The target is a glycoside hydrolase family 19 catalytic domain-containing protein, possibly a single domain of it, with the sequence: MPTLYIPRVDEFVASFNQWAIPFGIDNDKRIAHYLAQVFHESGALRYVEEIASGAAYDTGAKAVALGNTPEKDGDGQRYKGRGYIQLTGLNNYKSFNASDLCTEDVLTHPEKVAKFPLNQVASMWFWESRKLNELADRDDGGMIGEDICRKITKIINGGQNGIANRLYLYRRFKKEFGL

The starting design is a minibinder of 94 residues: MKLTEKEERRRIRRQLFRFLIIFRVFLFGDDDDDEWDELIKEFRRRDAQGDDDDDEELFLRAFSLLFSKLKSSKIFPPPPSFLSLFRRFLRRRR

Here is the predicted structure of the unmutated complex.
């Protein structure tokens, strides 16, 4: 389990408290699932921006899946993963930019998605837009919850990368919330 | 939007509870601290039952325990967010 990046805890909790209700992340079951994914994706709040340049997303099938232009033009670098759940790709940035809760122009200034408070807002927007609240609601408090965590992981990650850590975090947060 | 004093107190309690949960998960072992366990249980009980009585005692216990753990983990002085919450809490004691 990665070491908590304590300097970011204050801004994480502040933006979580401000934005969780607007995005419906407002009961302990939804919160436990959200936190498990956020803390895994961010390396316990350390990373809010993809380390690599994003050039791998500029061309090819991955560029097309992300909505980046097929030719190498910097869209992969420009719209690399940012925020706690790593908002990635031109299509996602466009959709977030058009949302009522995005108060900045993130198409022109995508770097703002790695900064407070948009690093949380973008992550909660992605969560809601993929209907992950509704998926979390199917958790009955038993072993089905781990299957729900696996399903959420596939939507966020495209696979099961890091599933052992996500399940560990889910079980820890579930226990601490008294679920 | 302007909150009532009761709603603001509950919002502050939830902020502190989330700090406690995060630090519990990452700074403590799962089963090693009865004082943390009782503290977390009391936060959960108050939130579930809508009980706001003696939040001042609860907050003092929480801040004292967390400062002690931060010091023993070489994360001292406390993060500015704790100091801000503590100062907001002290203003409410007036």
């Amino acid at each position: 389990m990665p070491t908590l990046y304590i300097p970011r805890v204050d801004e994480f909790v502040a933006s979580f408290n401000q934005w969780a209700i607007p995005f419906g992340i407002d009961n302990d079951k939804r919160i436990a699932h959200y936190l498990a994914q956020v803390f895994h994706e961010s390396g316990a709040l350390r990373y809010v921006e993809e380390i690599a340049s994003g050039a791998a997303y500029d061309t090819g099938a991955k560029a097309v899946a992300l909505g980046n232009t097929p030719e190498k033009d910097g869209d992969g670098q420009r719209y690399k993963g940012r925020g706690y759940i790593q908002l990635t790709g031109l299509n996602n940035y466009k959709s977030f930019n058009a949302s009522d809760l995005c108060t900045e122009d993130v198409l022109t200034h995508p770097e703002k998605v790695a900064k407070f408070p948009l690093n949380q807002v973008a992550s909660m927007w992605f969560w809601e837009s993929r209907k992950l609240n509704e998926l979390a609601d199917r958790d009955d408090g038993g072993m089905i919850g781990e299957d729900i965590c696996r399903k959420i992981t596939k939507i966020i990650n495209g696979g099961q990368n890091g599933i052992a850590n996500r399940l560990y975090l889910y079980r820890r947060f579930k226990k601490e919330f008294g679920l | 939007m302007k909150l009532t004093e009761k709603e603001e107190r509950r919002r502050i309690r939830r902020q502190l509870f989330r700090f406690l949960i995060i630090f519990r998960v990452f700074l403590f072992g799962d089963d090693d601290d009865d004082e943390w366990d009782e503290l977390i249980k009391e936060f959960r009980r108050r939130d579930a039952q809508g009980d706001d009585d003696d939040d001042e005692e609860l907050f003092l216990r929480a801040f004292s325990l967390l400062f002690s753990k931060l010091k023993s983990s070489k994360i001292f002085p406390p993060p500015p967010s704790f100091l801000s919450l503590f100062r907001r809490f002290l203003r409410r004691r007036r």

The site is a largely hydrophobic surface that includes target V9, F12, V13 and F16 near the N-terminus, F39 further along, and F173 and F177 in the C-terminal helix. That helix also presents the charged residues R172, K175 and E176. The binder lays its first helix across this surface, with the following loop beside the charged edge. All structures and binding outcomes described here are computational predictions, and none comes from an assay. Each mutant is made from the current lead, the best design up to that point, and is compared with it.

The mutant R24W/F26H/F28Q is disfavored by the calculation. In the starting design, binder F26 rests among target M1, L4, F39, A44 and L169, while binder R24 forms a salt bridge with target E176 despite lying near the like-charged R172. Binder F28 has no steady partner. The mutant cannot be placed on the target with confidence. Putting a polar histidine in a hydrophobic pocket and removing a salt bridge are both plausible costs, but their effects cannot be separated.

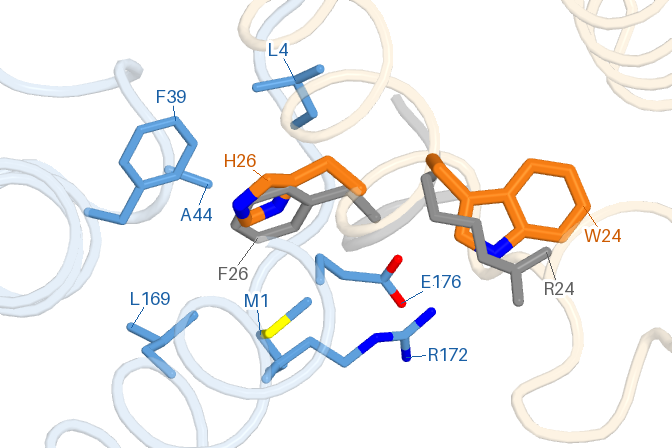
Binder swaps F26H and R24W beside target M1, L4, F39, A44, L169, R172 and E176, with old side chains in gray, new ones in orange and target residues in blue. Each close-up shows one of several predicted models, with close polar atoms joined by dashes; the discussion ignores those that don't recur across predictions.

V25E/D30Q also underperforms in silico. Binder V25 lies against target R172 and F173, and binder D30, in the loop, pairs with the charge of R172. No reliable binding mode emerges for the mutant. Glutamate probably suits the aromatic face of target F173 poorly, and glutamine can hydrogen-bond but lacks the charge for a salt bridge.

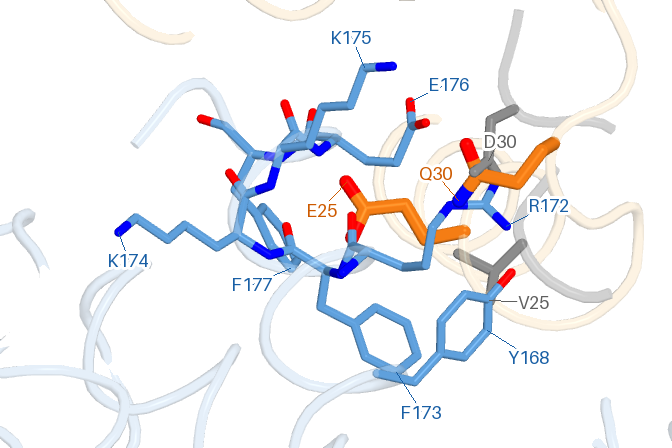
V25E and D30Q, with the mutant laid onto the earlier design's pose, near target Y168, R172, F173 and E176.

Q15M/F19I/R44M leaves predicted affinity essentially unchanged. Binder M15 keeps the glutamine's contact with target N17 and adds F16, whereas the smaller I19 retains target V13 but gives up V9. Binder M44 still touches target F177, although it loses the arginine's contact with G178 and its hydrogen bond to the E176 backbone. In the loop, binder G29 and D30 gain hydrogen bonds to target R172 and Y168, respectively. Gains and losses may cancel, and the starting design remains the current lead.

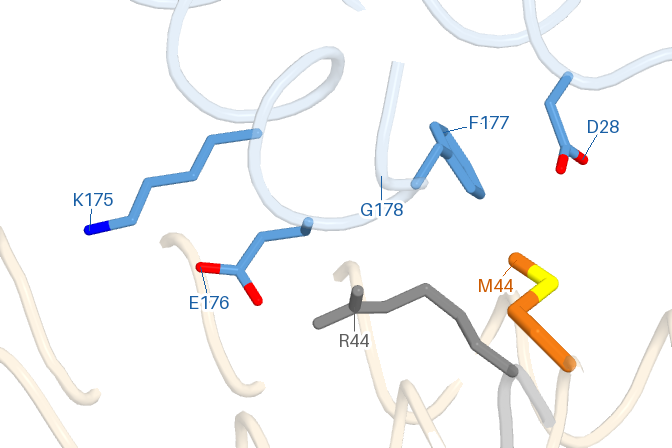
R44M beside target D28, K175, E176, F177 and G178.

The calculation is similarly indifferent to Q15Y/F23W/D31E, which is not retained. Binder Y15 reaches target V13 as well as N17, and the larger ring of W23 adds target I6 to the phenylalanine's contacts with L4 and V9. Binder E31, however, fails to keep the salt bridge that aspartate makes with target K175. The wider hydrophobic coverage may be offset by that loss, a reminder that equal charge does not guarantee equal geometry.

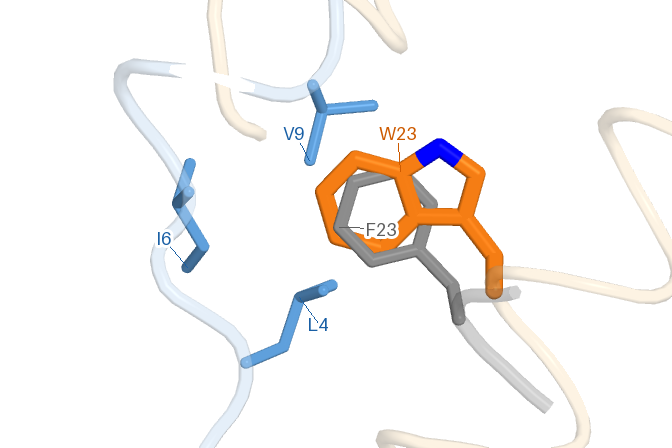
F23W beside target L4, I6 and V9.

With F28Y, the binder is about as likely to bind as before, by the model. Neither ring makes steady contact with the target, so the added hydroxyl has no evident partner. The neighboring binder G29 gains a backbone hydrogen bond to target R172, but this brings no clear advantage, and the swap is set aside.

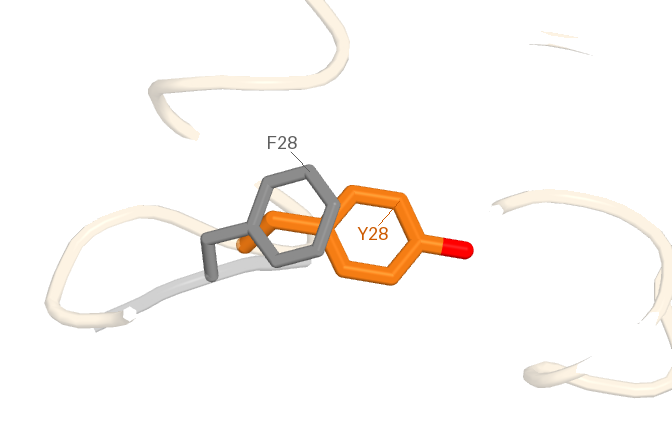
F28Y, with no target residue close enough to be drawn.

I21V/F23W is expected to enhance affinity greatly and becomes the current lead. Binder I21 sits against target F173 and E176, whereas the shorter valine meets E176 and F177. Binder W23 again spans target L4, I6 and V9. Elsewhere, binder R44 gains a salt bridge to target D28 and binder G29 a backbone hydrogen bond to target R172, although binder R24 now lies near the like-charged target K175.

Trimming position 21 may let the helix settle more comfortably while the indole covers more hydrophobic surface. Since F23W brings no net gain alongside Q15Y and D31E, and I21V is not tested alone, the credit belongs to the pair.

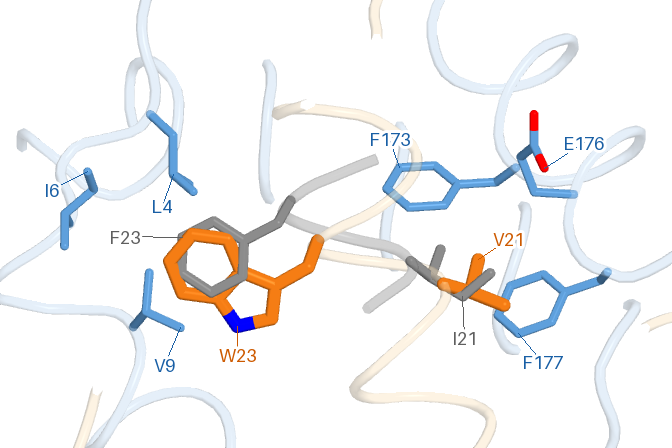
I21V and F23W beside target L4, I6, V9, F173, E176 and F177.

The calculation strongly disfavors F17I/V25R/D32N. In the current lead, binder F17 contacts target F177, and binder V25 nestles against target R172, F173 and E176, with a backbone hydrogen bond to R172. Binder D32 forms a salt bridge with target K175. The model finds no dependable arrangement for the mutant, which removes an aromatic contact and a charge pair while putting a long cation beside target R172. Both mutants with a charge at position 25 fare poorly, suggesting a preference for a compact nonpolar residue, although each carries other swaps.

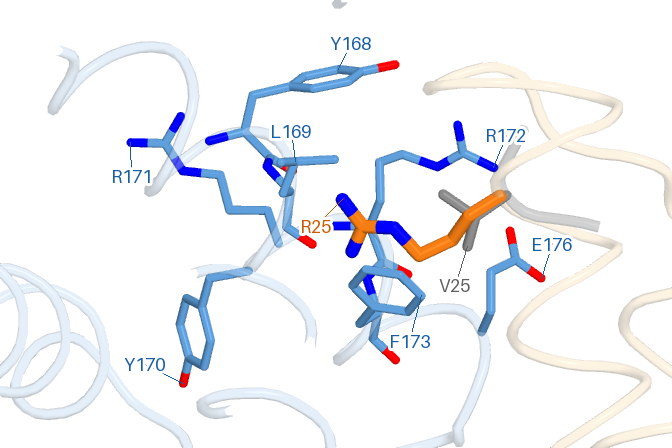
V25R, with the mutant laid onto the earlier design's pose, near target Y168, L169, R172, F173 and E176.

F17Y on its own is expected to reduce affinity sharply. Binder F17 lies against target F177, and with tyrosine in its place the position of the binder becomes uncertain. The only chemical difference is a hydroxyl, which may be hard to accommodate or to supply with a hydrogen-bond partner in these surroundings. Without a trustworthy structure, that explanation remains tentative.

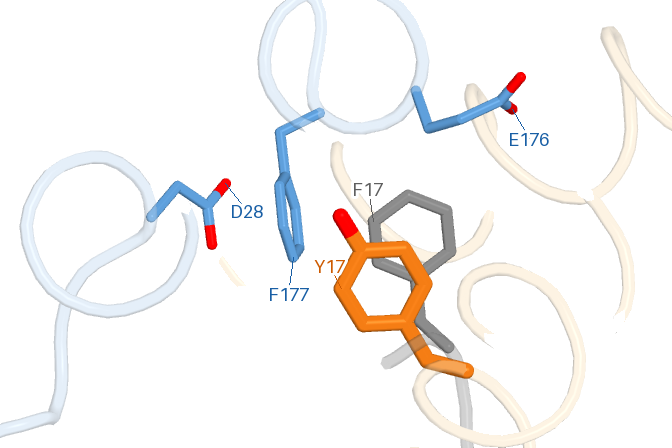
F17Y beside target D28, E176 and F177.

I40Y, in the second helix, makes the design less likely to bind, by the model. Both isoleucine and tyrosine contact target E176, so the larger ring acquires no new partner. Meanwhile binder R44, a helical turn away, loses its salt bridge to target D28 and its hydrogen bond to the F177 backbone. The added bulk may disturb this neighbor without offering anything in return.

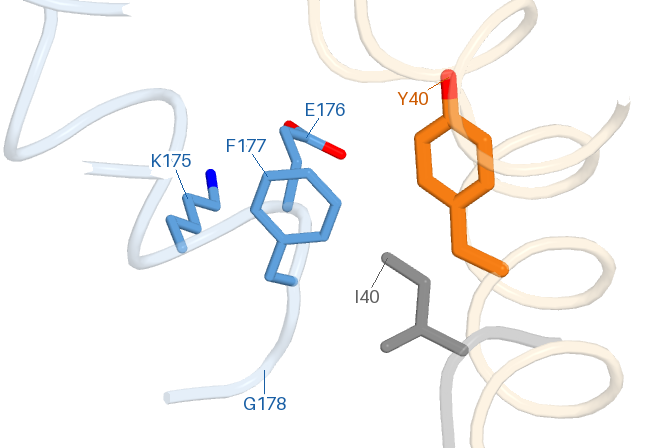
I40Y beside target K175, E176, F177 and G178.

R18F underperforms in silico by a wide margin. In the current lead, binder R18 lies along target I31 and F177 and ends in a salt bridge with target D28. The mutant yields no convincing complex. Phenylalanine could in principle supply the nonpolar contacts, but it offers nothing to the carboxylate of target D28, which suggests that this position needs a polar tip.

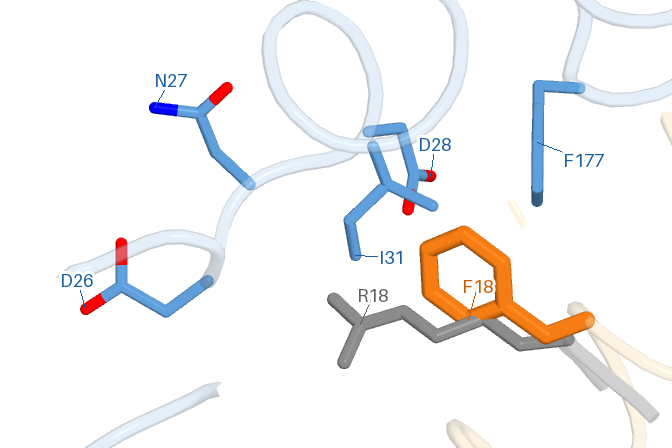
R18F, with the mutant laid onto the earlier design's pose, near target D26, N27, D28, I31 and F177.

P80H is favored by the calculation and is carried into the current lead. Binder P80, in the fourth helix, only grazes target D10, whereas H80 forms a backbone hydrogen bond with it. Proline lacks an amide hydrogen, so the benefit may come from freeing the backbone as much as from the imidazole itself. Binder S81 also gains contact with target V13, and binder R24 is no longer close to target K175. Binder R44 trades its bonds to target D28 and F177 for one to the E176 backbone, so the loss of those bonds cannot by itself explain the I40Y result.

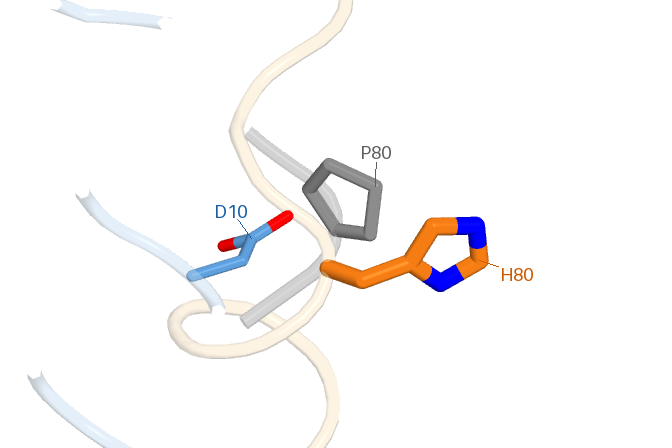
P80H beside target D10.

F19R/G29Q/R44E is far less likely to bind, by the model, which gives it no well-defined placement. In the current lead, binder F19 touches target V13, binder G29 makes a backbone hydrogen bond to target R172, and binder R44 lies against target F177 and G178 while bonding to the E176 backbone. Glutamate at position 44 cannot donate that bond and brings negative charge toward target D28 and E176. Given the earlier tolerance of methionine there, repulsion is a likelier cost than the absence of arginine, though either of the other swaps could be responsible.

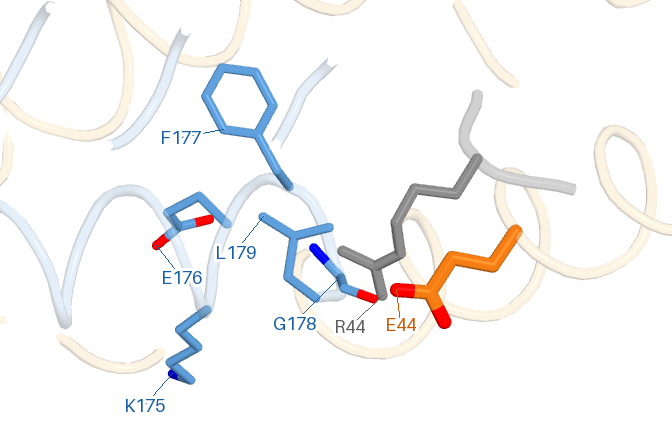
R44E beside target K175, E176, F177, G178 and L179.

F19S/D31G/F76P outperforms the current lead in silico and replaces it. Binder S19 exchanges the phenylalanine's contact with target V13 for a hydrogen bond to N17. Binder D31 and F76 have no steady partners at this stage, but G31 makes a backbone hydrogen bond to target K175 and P76 meets target I6. Glycine's flexibility may help the loop approach the target.

The changes extend along the first helix. Binder Q15 and R18 gain hydrogen bonds to the backbones of target N17 and D26, respectively, and binder I22 gains contact with target F12. Binder W23 and F26 both leave target L4, and F26 also leaves M1. This pattern suggests a modest reseating of the helix, which cannot be assigned to any one swap.

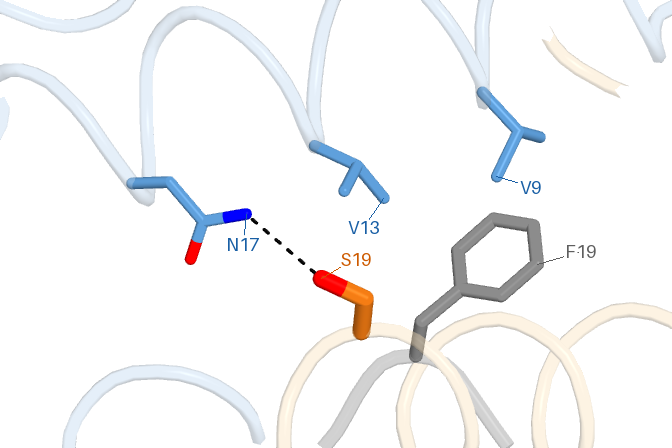
F19S beside target V9, V13 and N17.

R18Y is neither favored nor disfavored by the calculation, so arginine stays. Tyrosine preserves the contacts with target I31 and F177 and replaces the salt bridge to D28 with a hydrogen bond, though the bond to the D26 backbone is lost. Binder F26 shifts from target P2 to M1. The contrast with R18F suggests that a hydrogen-bond donor for target D28 matters more than positive charge, with the caveat that the two swaps are made in different backgrounds.

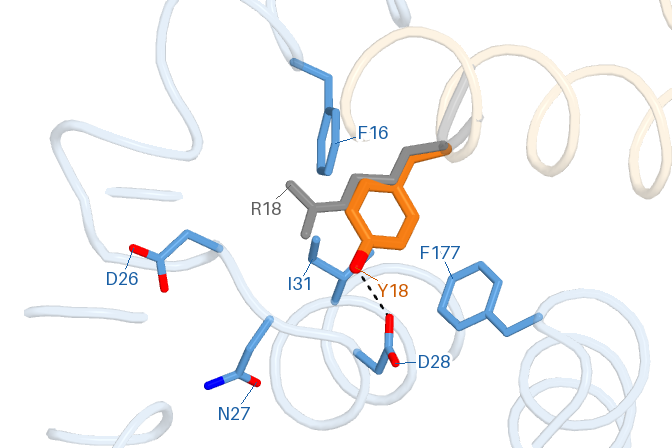
R18Y beside target F16, D26, N27, D28, I31 and F177.

I12V/F17Y/R18Y is expected to reduce affinity. Binder position 12 has no steady target contact with either residue. Both tyrosines touch target F177 and hydrogen-bond to D28, and Y18 also meets target F16 and I31. Binder D30 and R44 gain hydrogen bonds too, but binder V25 loses target E176 and binder F26 loses target P2 and Y5. As R18Y alone is neutral and F17Y alone is strongly disfavored in an earlier lead, position 17 is the main suspect. Even when its hydroxyl finds a partner, tyrosine may hold the helix in a poorer position.

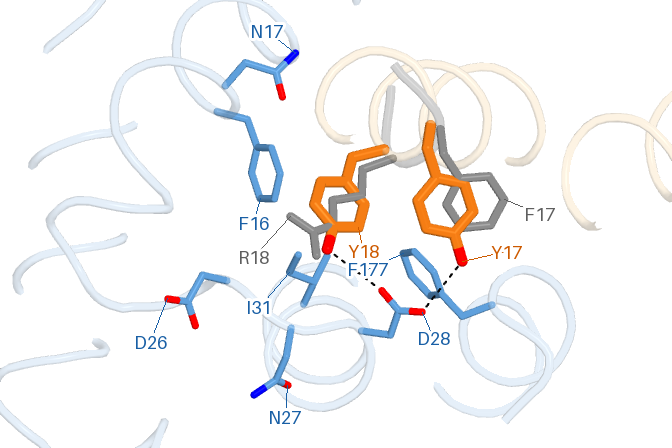
R18Y and F17Y beside target F16, D26, D28, I31 and F177.

G29P makes no appreciable difference to predicted affinity and is not adopted. Binder P29 keeps the backbone hydrogen bond to target R172 and adds one to Y168, while binder R44 gains contact with target G178. Against this, binder D30 loses its packing against target Y168 and R172, and binder V25 loses target E176. The loop evidently tolerates a rigid residue here, with gains and losses that appear to balance.

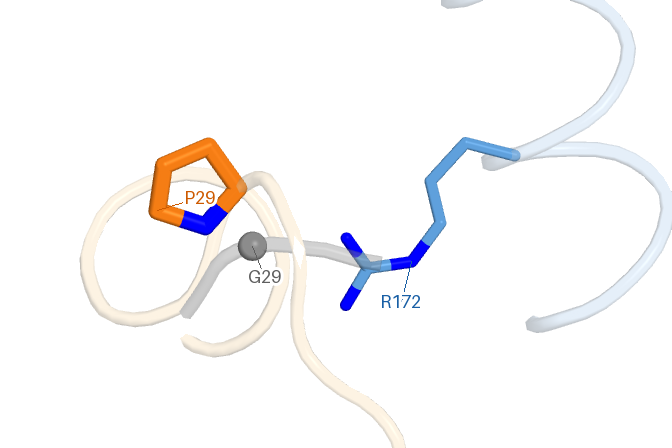
G29P beside target R172.

The best design overall carries F19S/I21V/F23W/D31G/F76P/P80H. It is strongly favored over the starting design by the calculation, and its interface is predicted with confidence. Its sequence is: MKLTEKEERRRIRRQLFRSLVIWRVFLFGDGDDDEWDELIKEFRRRDAQGDDDDDEELFLRAFSLLFSKLKSSKIPPPPHSFLSLFRRFLRRRR

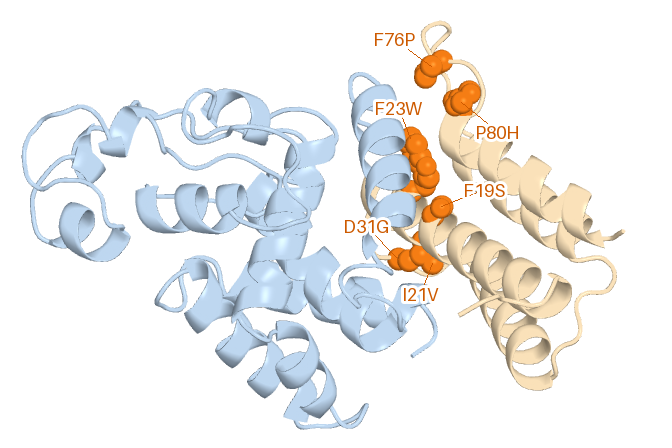
The whole final complex, with the target in pale blue, the binder in pale orange and the side chains that differ from the start as orange spheres.

The predictions favor a binder whose first helix presents a closely fitted hydrophobic face. Phenylalanine at binder position 17 meets target F177, and valines at 21 and 25 fit against target F173 and E176. Binder I22 lies among target F12, V13, F16, L35 and F39, while the aromatic W23 and F26 together cover target P2, Y5, I6, V9 and F39. Binder P76 adds a contact with target I6.

Around this core, the model prefers well-placed polar groups. Binder position 18 calls for a long side chain, arginine or tyrosine, that can donate a hydrogen bond to target D28. Binder Q15 and S19 engage target N17, and the backbone at position 80, freed of proline, engages target D10. At the charged edge, binder R24 pairs with target E176, while the loop offers D30 and backbone hydrogen bonds to target R172 and K175.

The single swaps argue against a hydroxyl on the ring at binder position 17, a wholly nonpolar ring at 18 and a bulky tyrosine at 40. With less certainty, because they occur only in combinations, the predictions also discourage charge at 25, a polar residue at 26, arginine at 19 and an acid at 44.